# Designing a minibinder against a DUF3574 domain-containing protein from Terriglobia

Target sequence: MRTTIPALLIAIFAALSAQPPGPASKTAAVPTACAPLGSPRTRTTLYFGLNRKGGTVSERQWRNFLRDEVTLRFPEGLTVWQADGQWRTSEGSIARERSKVLLLVHDDTPRVKAAIEAIVGRYKGMFQQESVLWETAEVCAAF

Starting binder: MKLKLISFANKKNGSFLAILEVDGVEYVIRAKKKRALEKIKQIAEYFGVSPKDVEFLVSDNNEELKEEILKLLE

Predicted complex (target, then binder):
Amino acid sequence: MRTTIPALLIAIFAALSAQPPGPASKTAAVPTACAPLGSPRTRTTLYFGLNRKGGTVSERQWRNFLRDEVTLRFPEGLTVWQADGQWRTSEGSIARERSKVLLLVHDDTPRVKAAIEAIVGRYKGMFQQESVLWETAEVCAAF
Amino acid sequence: MKLKLISFANKKNGSFLAILEVDGVEYVIRAKKKRALEKIKQIAEYFGVSPKDVEFLVSDNNEELKEEILKLLE
């Protein structure tokens, strides 16, 4: 049986080289509008539940935590407000919890990530919390 | 086009936070109030947003601030 010339296989191989290396970005591209209106930053939002074993986190306890753990790590600025959360439990009832919401605007660096992890770890240890809801987004920030 | 606005006034040091979304982009403004309102106006003008296209997502009854923002965009 005759064998055909393999010259066409080289052209097919060159077309496969267009595969980009793994995901180049986990950050959503900030649209071109950011540059004239602000600059790309990371927003981190932390939700600190105020319920705990044996009661609640008091306003004084929260103020001390904010002063001693958060302000020291983010002296350039932060925003805090209170929110009311509710959800349906697996038993079908409505559960409610007040929360302190902490908003941080920062660069996406290992040092900043470690600072936020430290804040979360301290809160969980001091107030016997199992988790802190942690949300991030890429934003166009203006100061 | 809709401009979705969350705004919070922090009276300490005159600081102001505004969070808004337009055309799929989240904008976060943290500045003194006068500058923050100027940035809101600049963003709205860039996208051609008029007062009727502003949606306030906060449940806070800060009607004075809402009216101030809407007047800014006229």
């Amino acid at each position: 049986m005759r064998t055909t010339i393999p010259a066409l296989l080289i052209a097919i191989f060159a077309a496969l080289s267009a595969q980009p290396p793994g995901p180049a970005s986990k950050t959503a591209a900030v649209p071109t509008a950011c540059a004239p209106l602000g600059s790309p930053r990371t927003r981190t939002t932390l939700y600190f539940g105020l319920n705990r074993k044996g009661g609640t986190v008091s306003e004084r306890q929260w103020r001390n935590f904010l002063r001693d753990e958060v302000t020291l790590r983010f002296p350039e600025g932060l925003t805090v407000w209170q929110a009311d959360g509710q959800w349906r439990t697996s038993e079908g009832s409505i559960a409610r919890e007040r929360s302190k919401v902490l908003l941080l605007v920062h660069d996406d660096t290992p040092r900043v990530k470690a600072a936020i992890e430290a804040i979360v770890g301290r809160y969980k240890g001091m107030f016997q919390q199992e988790s802190v809801l942690w949300e991030t987004a890429e934003v166009c920030a203006a100061f | 086009m809709k401009l979705k606005l969350i705004s919070f006034a922090n009276k300490k040091n005159g600081s102001f936070l505004a969070i808004l979304e337009v055309d799929g982009v989240e904008y976060v403004i943290r500045a003194k109030k006068k500058r923050a309102l100027e940035k809101i106006k600049q963003i709205a003008e860039y996208f051609g947003v008029s007062p009727k296209d502003v949606e306030f997502l906060v449940s806070d009854n800060n009607e004075e601030l809402k009216e101030e923002i809407l007047k800014l965009l006229e």

All structures and changes in binding described here are computed predictions, and none has been confirmed by measurement.

## Trial 1: L17Q/R30K

L17Q/R30K is predicted to impair binding severely. In the starting binder, Leu17 rests against the target's Thr79 and Leu103, while Arg30 reaches target Gly77, Ala142 and Phe143. The variant has no reliable bound arrangement, so its contacts cannot be read. Putting polar glutamine at a hydrophobic contact is one plausible cost.

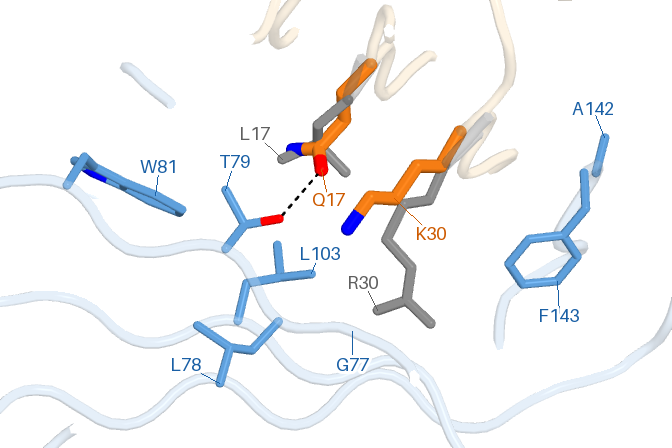
L17Q and R30K near target Gly77, Thr79, Leu103 and Phe143, with old side chains gray, new ones orange and target residues blue. Here and below, any dashes link polar atoms that lie close in one sampled model; the discussion ignores those that don't recur across predictions.

## Trial 2: R30N/R35K

With R30N/R35K, predicted binding is weaker. Both binder arginines originally lie against target Phe143, and Arg35 hydrogen-bonds to its backbone. Asn30 keeps only the backbone bond to target Ala142, Lys35 finds no lasting partner, and the binder shifts. Arginine's reach and flat guanidinium group may suit the target's aromatic last residue.

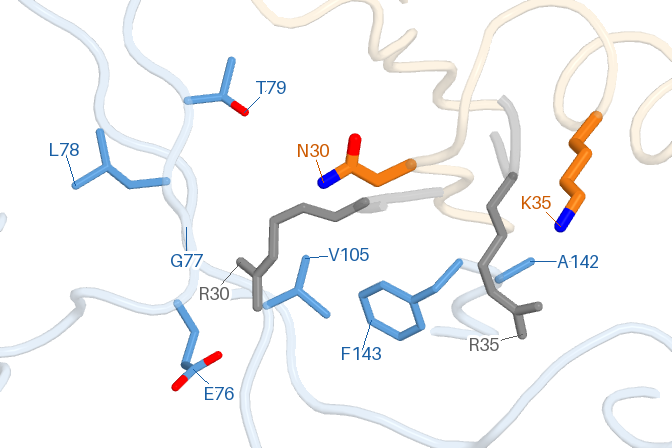
R30N and R35K near target Gly77, Ala142 and Phe143.

## Trial 3: L17K/V25K

The L17K/V25K variant is predicted to bind far more weakly. Charged side chains replace the binder's contacts with target Thr79 and Leu103 at position 17, and Pro31 at position 25. No dependable complex emerges, perhaps because burying lysine costs it the surrounding water.

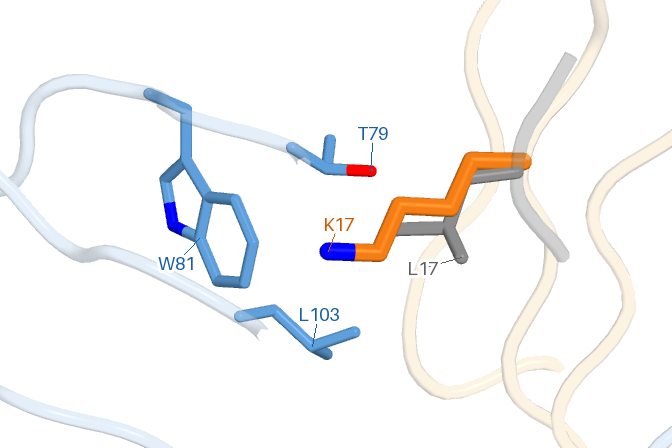
L17K near target Thr79, Trp81 and Leu103, with the variant laid onto the earlier design's pose.

## Trial 4: E26Q/Y27L

E26Q/Y27L is predicted to be strongly deleterious. The binder's salt bridge from Glu26 to target Arg43 becomes a hydrogen bond. Leu27 still meets target Leu37 and Cys140, as tyrosine did, and binder Phe47 now touches Leu37. Either the lost charge or the lost ring could matter, though these modest contact changes hardly explain so large a drop.

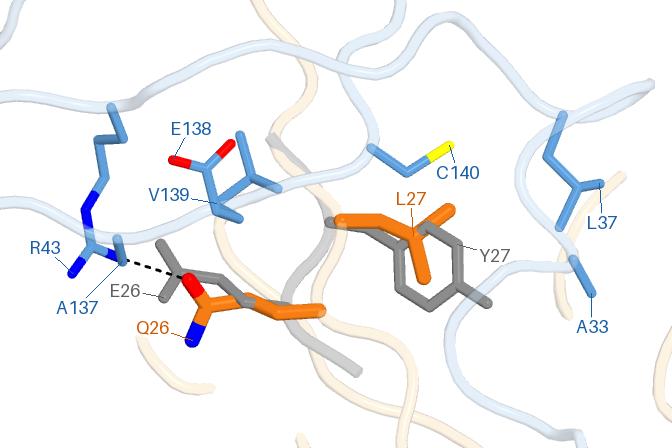
E26Q and Y27L near target Leu37, Arg43, Val139 and Cys140.

## Trial 5: E26K/A31N

Predicted binding is much weaker with E26K/A31N. Binder Lys26 keeps the backbone bond to target Cys140 but loses the salt bridge to Arg43, whose charge it now shares. Asn31 adds a hydrogen bond to the backbone of target Phe143, yet binder Arg35 stops lying against that residue and Ile43 leaves target Leu37. The charge reversal is a likely contributor.

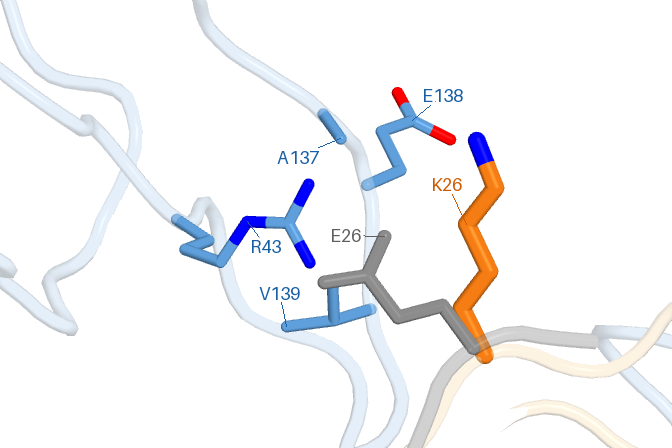
E26K near target Arg43 and Val139.

## Trial 6: E26Q/K39E

E26Q/K39E is predicted to be neutral, and the starting binder remains the best design so far. Gln26 again hydrogen-bonds to target Arg43, while binder position 39 trades target Ala142 for Leu37 as the binder repositions. The salt bridge thus seems dispensable here. That casts suspicion on Y27L in trial 4, although the new position may be compensating.

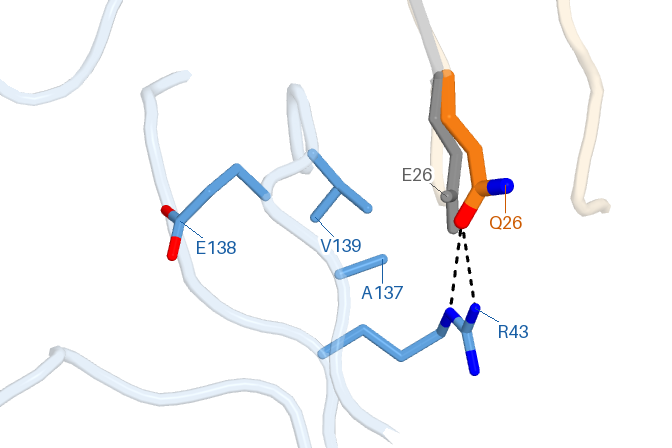
E26Q near target Arg43 and Val139, with the old binder laid onto the new pose.

## Trial 7: K11F/Y27W

K11F/Y27W is predicted to improve binding and becomes the best design so far, carrying both replacements forward. Binder Lys11 had no persistent partner, whereas Phe11 settles against target Thr79 and Trp81. Trp27 keeps target Leu37 and Cys140 and extends to Cys34, and binder Val25 also meets Cys140. Both rings probably bury more nonpolar surface, but their shares cannot be separated.

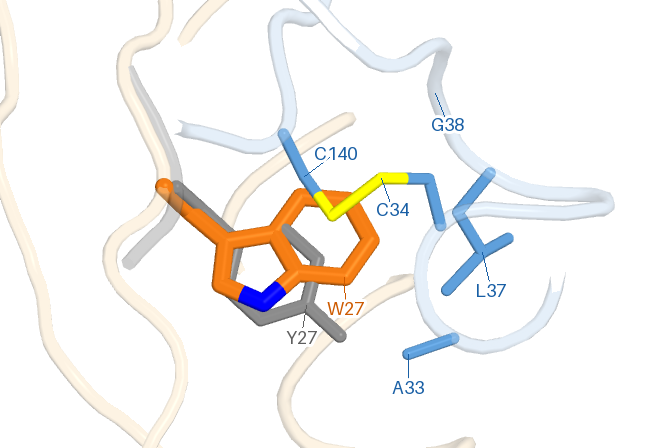
Y27W near target Cys34, Leu37 and Cys140, with the old binder laid onto the new pose.

## Trial 8: S7Y/A31V

Adding S7Y/A31V is predicted to weaken binding. Binder Tyr7 gains a contact with target Trp81, and Val31 touches Phe143 as alanine did. However, binder Arg30 loses both its backbone bond to target Ala142 and its contact with Phe143, picking up Leu78. Branched valine may crowd this end of the strand.

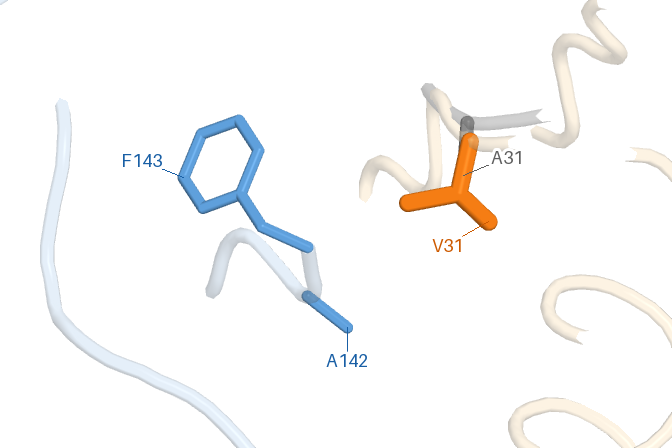
A31V near target Ala142 and Phe143.

## Trial 9: I19K/I29V

I19K/I29V is predicted to impair binding greatly. Binder Ile19 only grazes target Leu103, but Lys19 brings a positive charge close to target Arg43. Position 29 brushes target Ala142 with either side chain. Repulsion is the visible explanation, though trimming Ile29 could also disturb the binder's own fold.

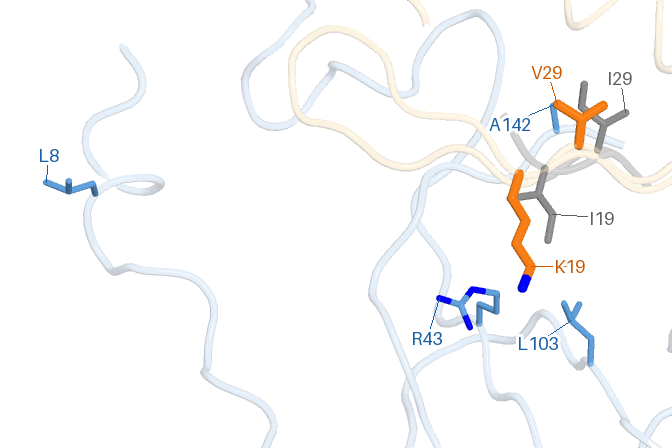
I19K and I29V near target Arg43, Leu103 and Ala142.

## Trial 10: L17A/R30K

The L17A/R30K variant is predicted to bind much more weakly. In the best design so far, Leu17 lies against target Trp81 and Leu103; alanine merely skims Thr79. Lys30 keeps the backbone bond to target Ala142 but gives up Gly77 and Phe143. Shortening these side chains probably leaves both patches poorly covered.

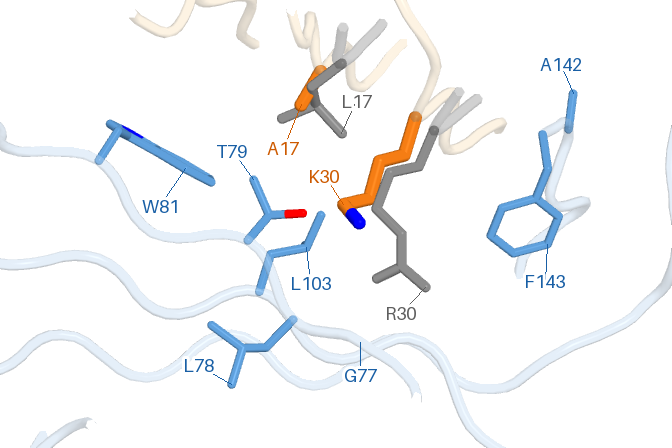
L17A and R30K near target Gly77, Thr79, Trp81, Leu103 and Phe143.

## Trial 11: V28A/I29R

Predicted binding falls sharply with V28A/I29R, and no trustworthy bound structure is found. Binder Val28 had nestled against target Arg43 and Val139 while its backbone paired with Cys140 and Ala142; Ile29 had only brushed Ala142. Alanine offers less surface and favors strands less than valine, and arginine may upset the binder's core. Either could undo the pairing.

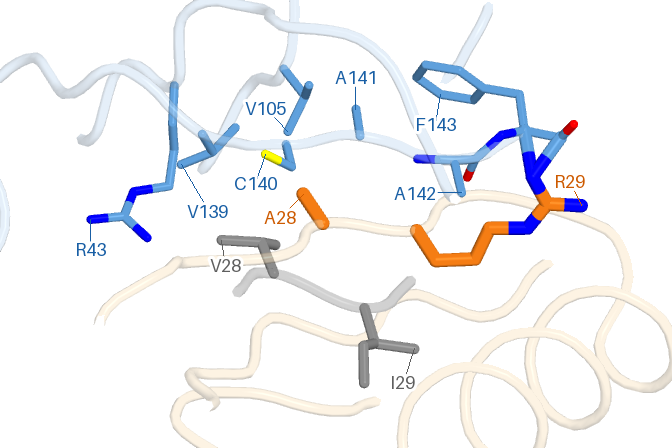
V28A and I29R near target Arg43, Val139, Cys140 and Ala142.

## Trial 12: A31L/V58T

A31L/V58T is predicted to be deleterious. Binder position 58 stays clear of the target. Leu31 still touches target Phe143, but the binder shifts, Arg35 lets go of Phe143 and Phe11 leaves target Trp81. As in trials 5 and 8, a larger residue at 31 accompanies a neighboring arginine's loss of Phe143, which suggests limited room.

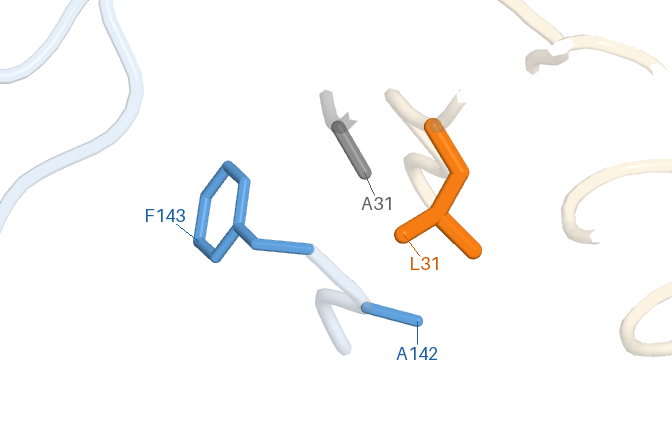
A31L near target Ala142 and Phe143.

## Trial 13: L17K/K52E

With L17K/K52E, predicted binding is far weaker. Binder Lys17 still touches target Trp81 but loses Leu103, and position 52 has no stable target contact before or after. Glutamine, alanine and lysine at 17 have each accompanied a large loss, suggesting a need for hydrophobic bulk, although none was tried alone.

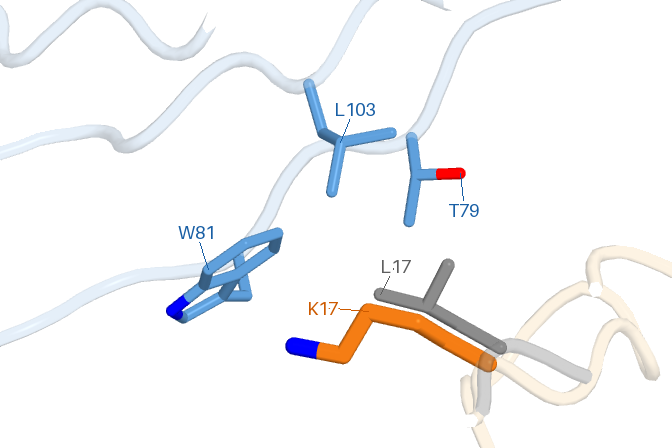
L17K near target Thr79, Trp81 and Leu103.

## Trial 14: A9G/F11M

A9G/F11M is predicted to leave binding about the same and is not kept. Binder position 9 makes no lasting target contact either way, and Met11 covers target Thr79 and Trp81 as phenylalanine does. A long, flexible nonpolar side chain can apparently stand in for the ring.

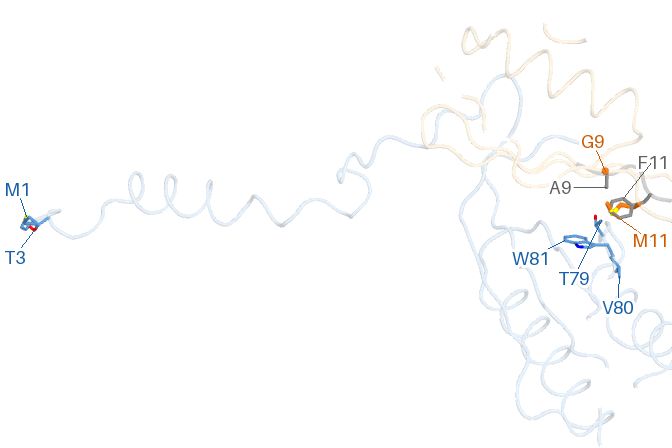
A9G and F11M near target Thr79 and Trp81.

## Trial 15: R30K/K39L

R30K/K39L is predicted to be neutral, so the best design so far stands. Binder Lys30 leaves target Gly77 and Phe143 but hydrogen-bonds to Thr79 and the Leu78 backbone, while keeping its bond to Ala142. Leu39 touches target Ala142 as lysine did. Since Lys30 can be accommodated, position 17 looks the likelier cause in trials 1 and 10.

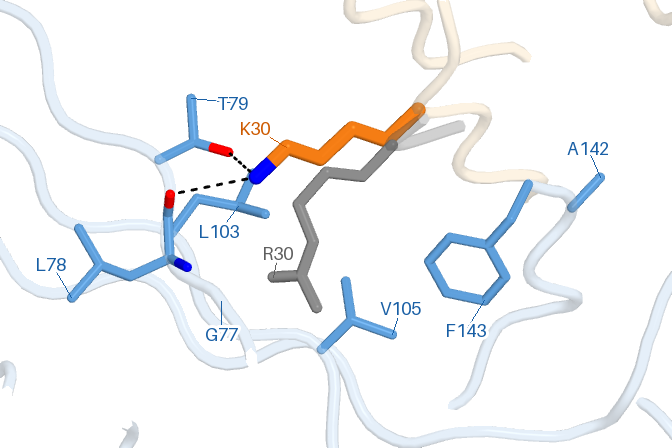
R30K near target Leu78, Thr79, Ala142 and Phe143.

## Trial 16: R30Y/R35A

R30Y/R35A is predicted to impair binding heavily. Binder Tyr30 retains only the backbone bond to target Ala142, and Ala35 no longer reaches Phe143. A new hydrogen bond from binder Lys39 to the backbone of target Leu37 apparently cannot compensate. This echoes trial 2, where both arginines were also replaced.

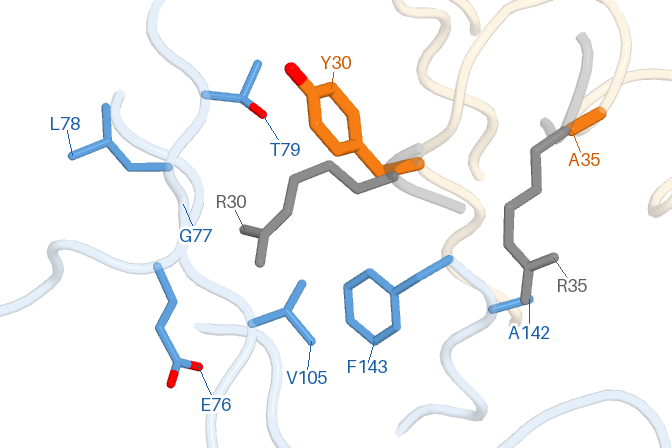
R30Y and R35A near target Gly77, Ala142 and Phe143.

## Trial 17: I6E/K39H

The I6E/K39H variant is predicted to bind more tightly and becomes the best design so far, with both replacements kept. Binder Lys39 touched only target Ala142; His39 also lies against Phe143 and hydrogen-bonds to its backbone. Histidine's ring offers both a flat face and a hydrogen-bond donor, a plausible source of the gain. Position 6 has no steady target partner in either form, but an indirect effect remains possible.

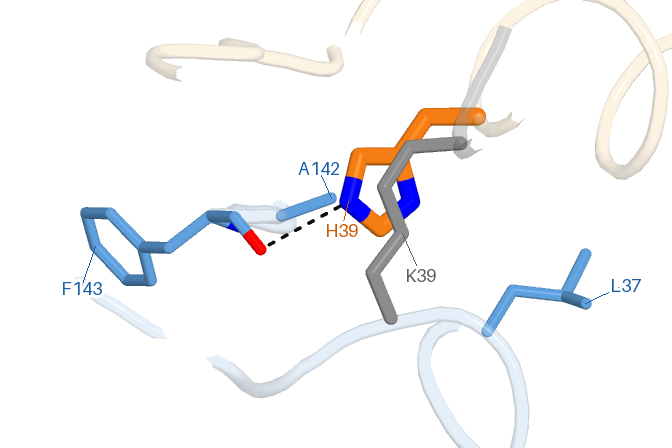
K39H near target Leu37, Ala142 and Phe143.

## Trial 18: F11L/I19T

Predicted binding is weaker with F11L/I19T. Binder Leu11 keeps target Thr79 but loses Trp81, and Thr19 gives up a faint contact with Leu103. Binder Leu17 also comes away from Trp81 and Leu103. Leucine may lack the reach of phenylalanine or methionine, and the smaller side chains together may loosen the whole patch.

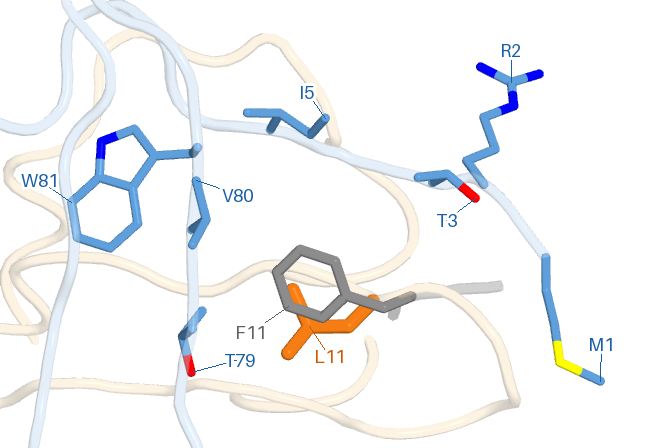
F11L near target Thr79 and Trp81.

## Trial 19: W27F/S59D

W27F/S59D is predicted to have little effect on binding and is not adopted. Binder Phe27 keeps target Leu37 and Cys140 but not Cys34, Val25 loses Cys140, and Asp59 just grazes target Leu8. A smaller ring seems sufficient at 27, hinting that Phe11 contributed to the predicted gain in trial 7.

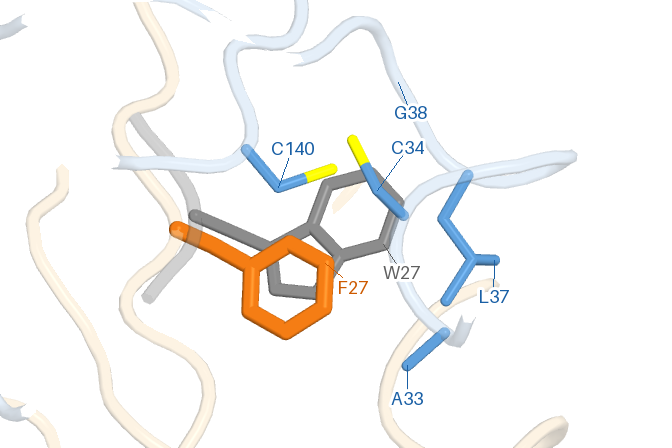
W27F near target Cys34, Leu37 and Cys140.

## The final design

The best design overall comes from trial 17. It carries I6E/K11F/Y27W/K39H, has a confidently modelled interface and is predicted to bind more tightly than the starting binder.

Final sequence: MKLKLESFANFKNGSFLAILEVDGVEWVIRAKKKRALEHIKQIAEYFGVSPKDVEFLVSDNNEELKEEILKLLE

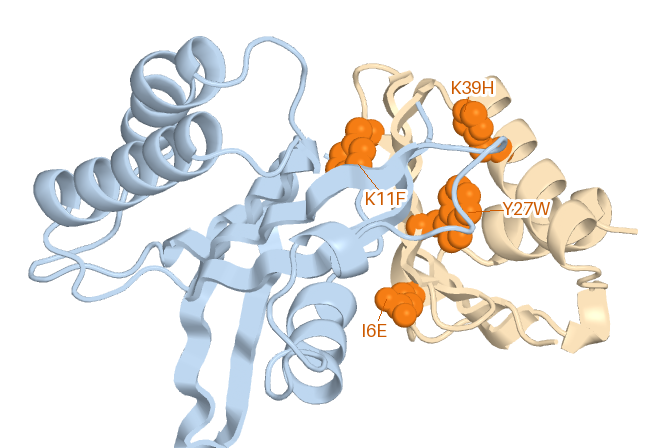
The final complex, with the target pale blue, the binder pale orange and the side chains that differ from the start as orange spheres.

## What this target wants from a binder

The predictions favor a binder strand that pairs with the target's last residues, through backbone hydrogen bonds from binder positions 26, 28 and 30 to target Cys140 and Ala142. Along it they favor glutamate at 26 facing target Arg43, with glutamine sometimes tolerated, valine at 28, and an aromatic ring at 27 against target Leu37 and Cys140. Binder Ile43 and Tyr46 also cover Leu37.

Beside this strand, target Thr79, Trp81 and Leu103 appear to want hydrophobic cover: leucine at binder position 17 and phenylalanine or methionine at 11. Around target Phe143, the predictions favor a binder with Arg30 (or sometimes lysine), a small Ala31, Arg35 and His39.

They disfavor polar or small residues at binder position 17, lysine at 19 or 26 near target Arg43, added bulk at 31, V28A combined with I29R, and replacing both Arg30 and Arg35. Because every trial pairs replacements, each preference for a single position remains an inference.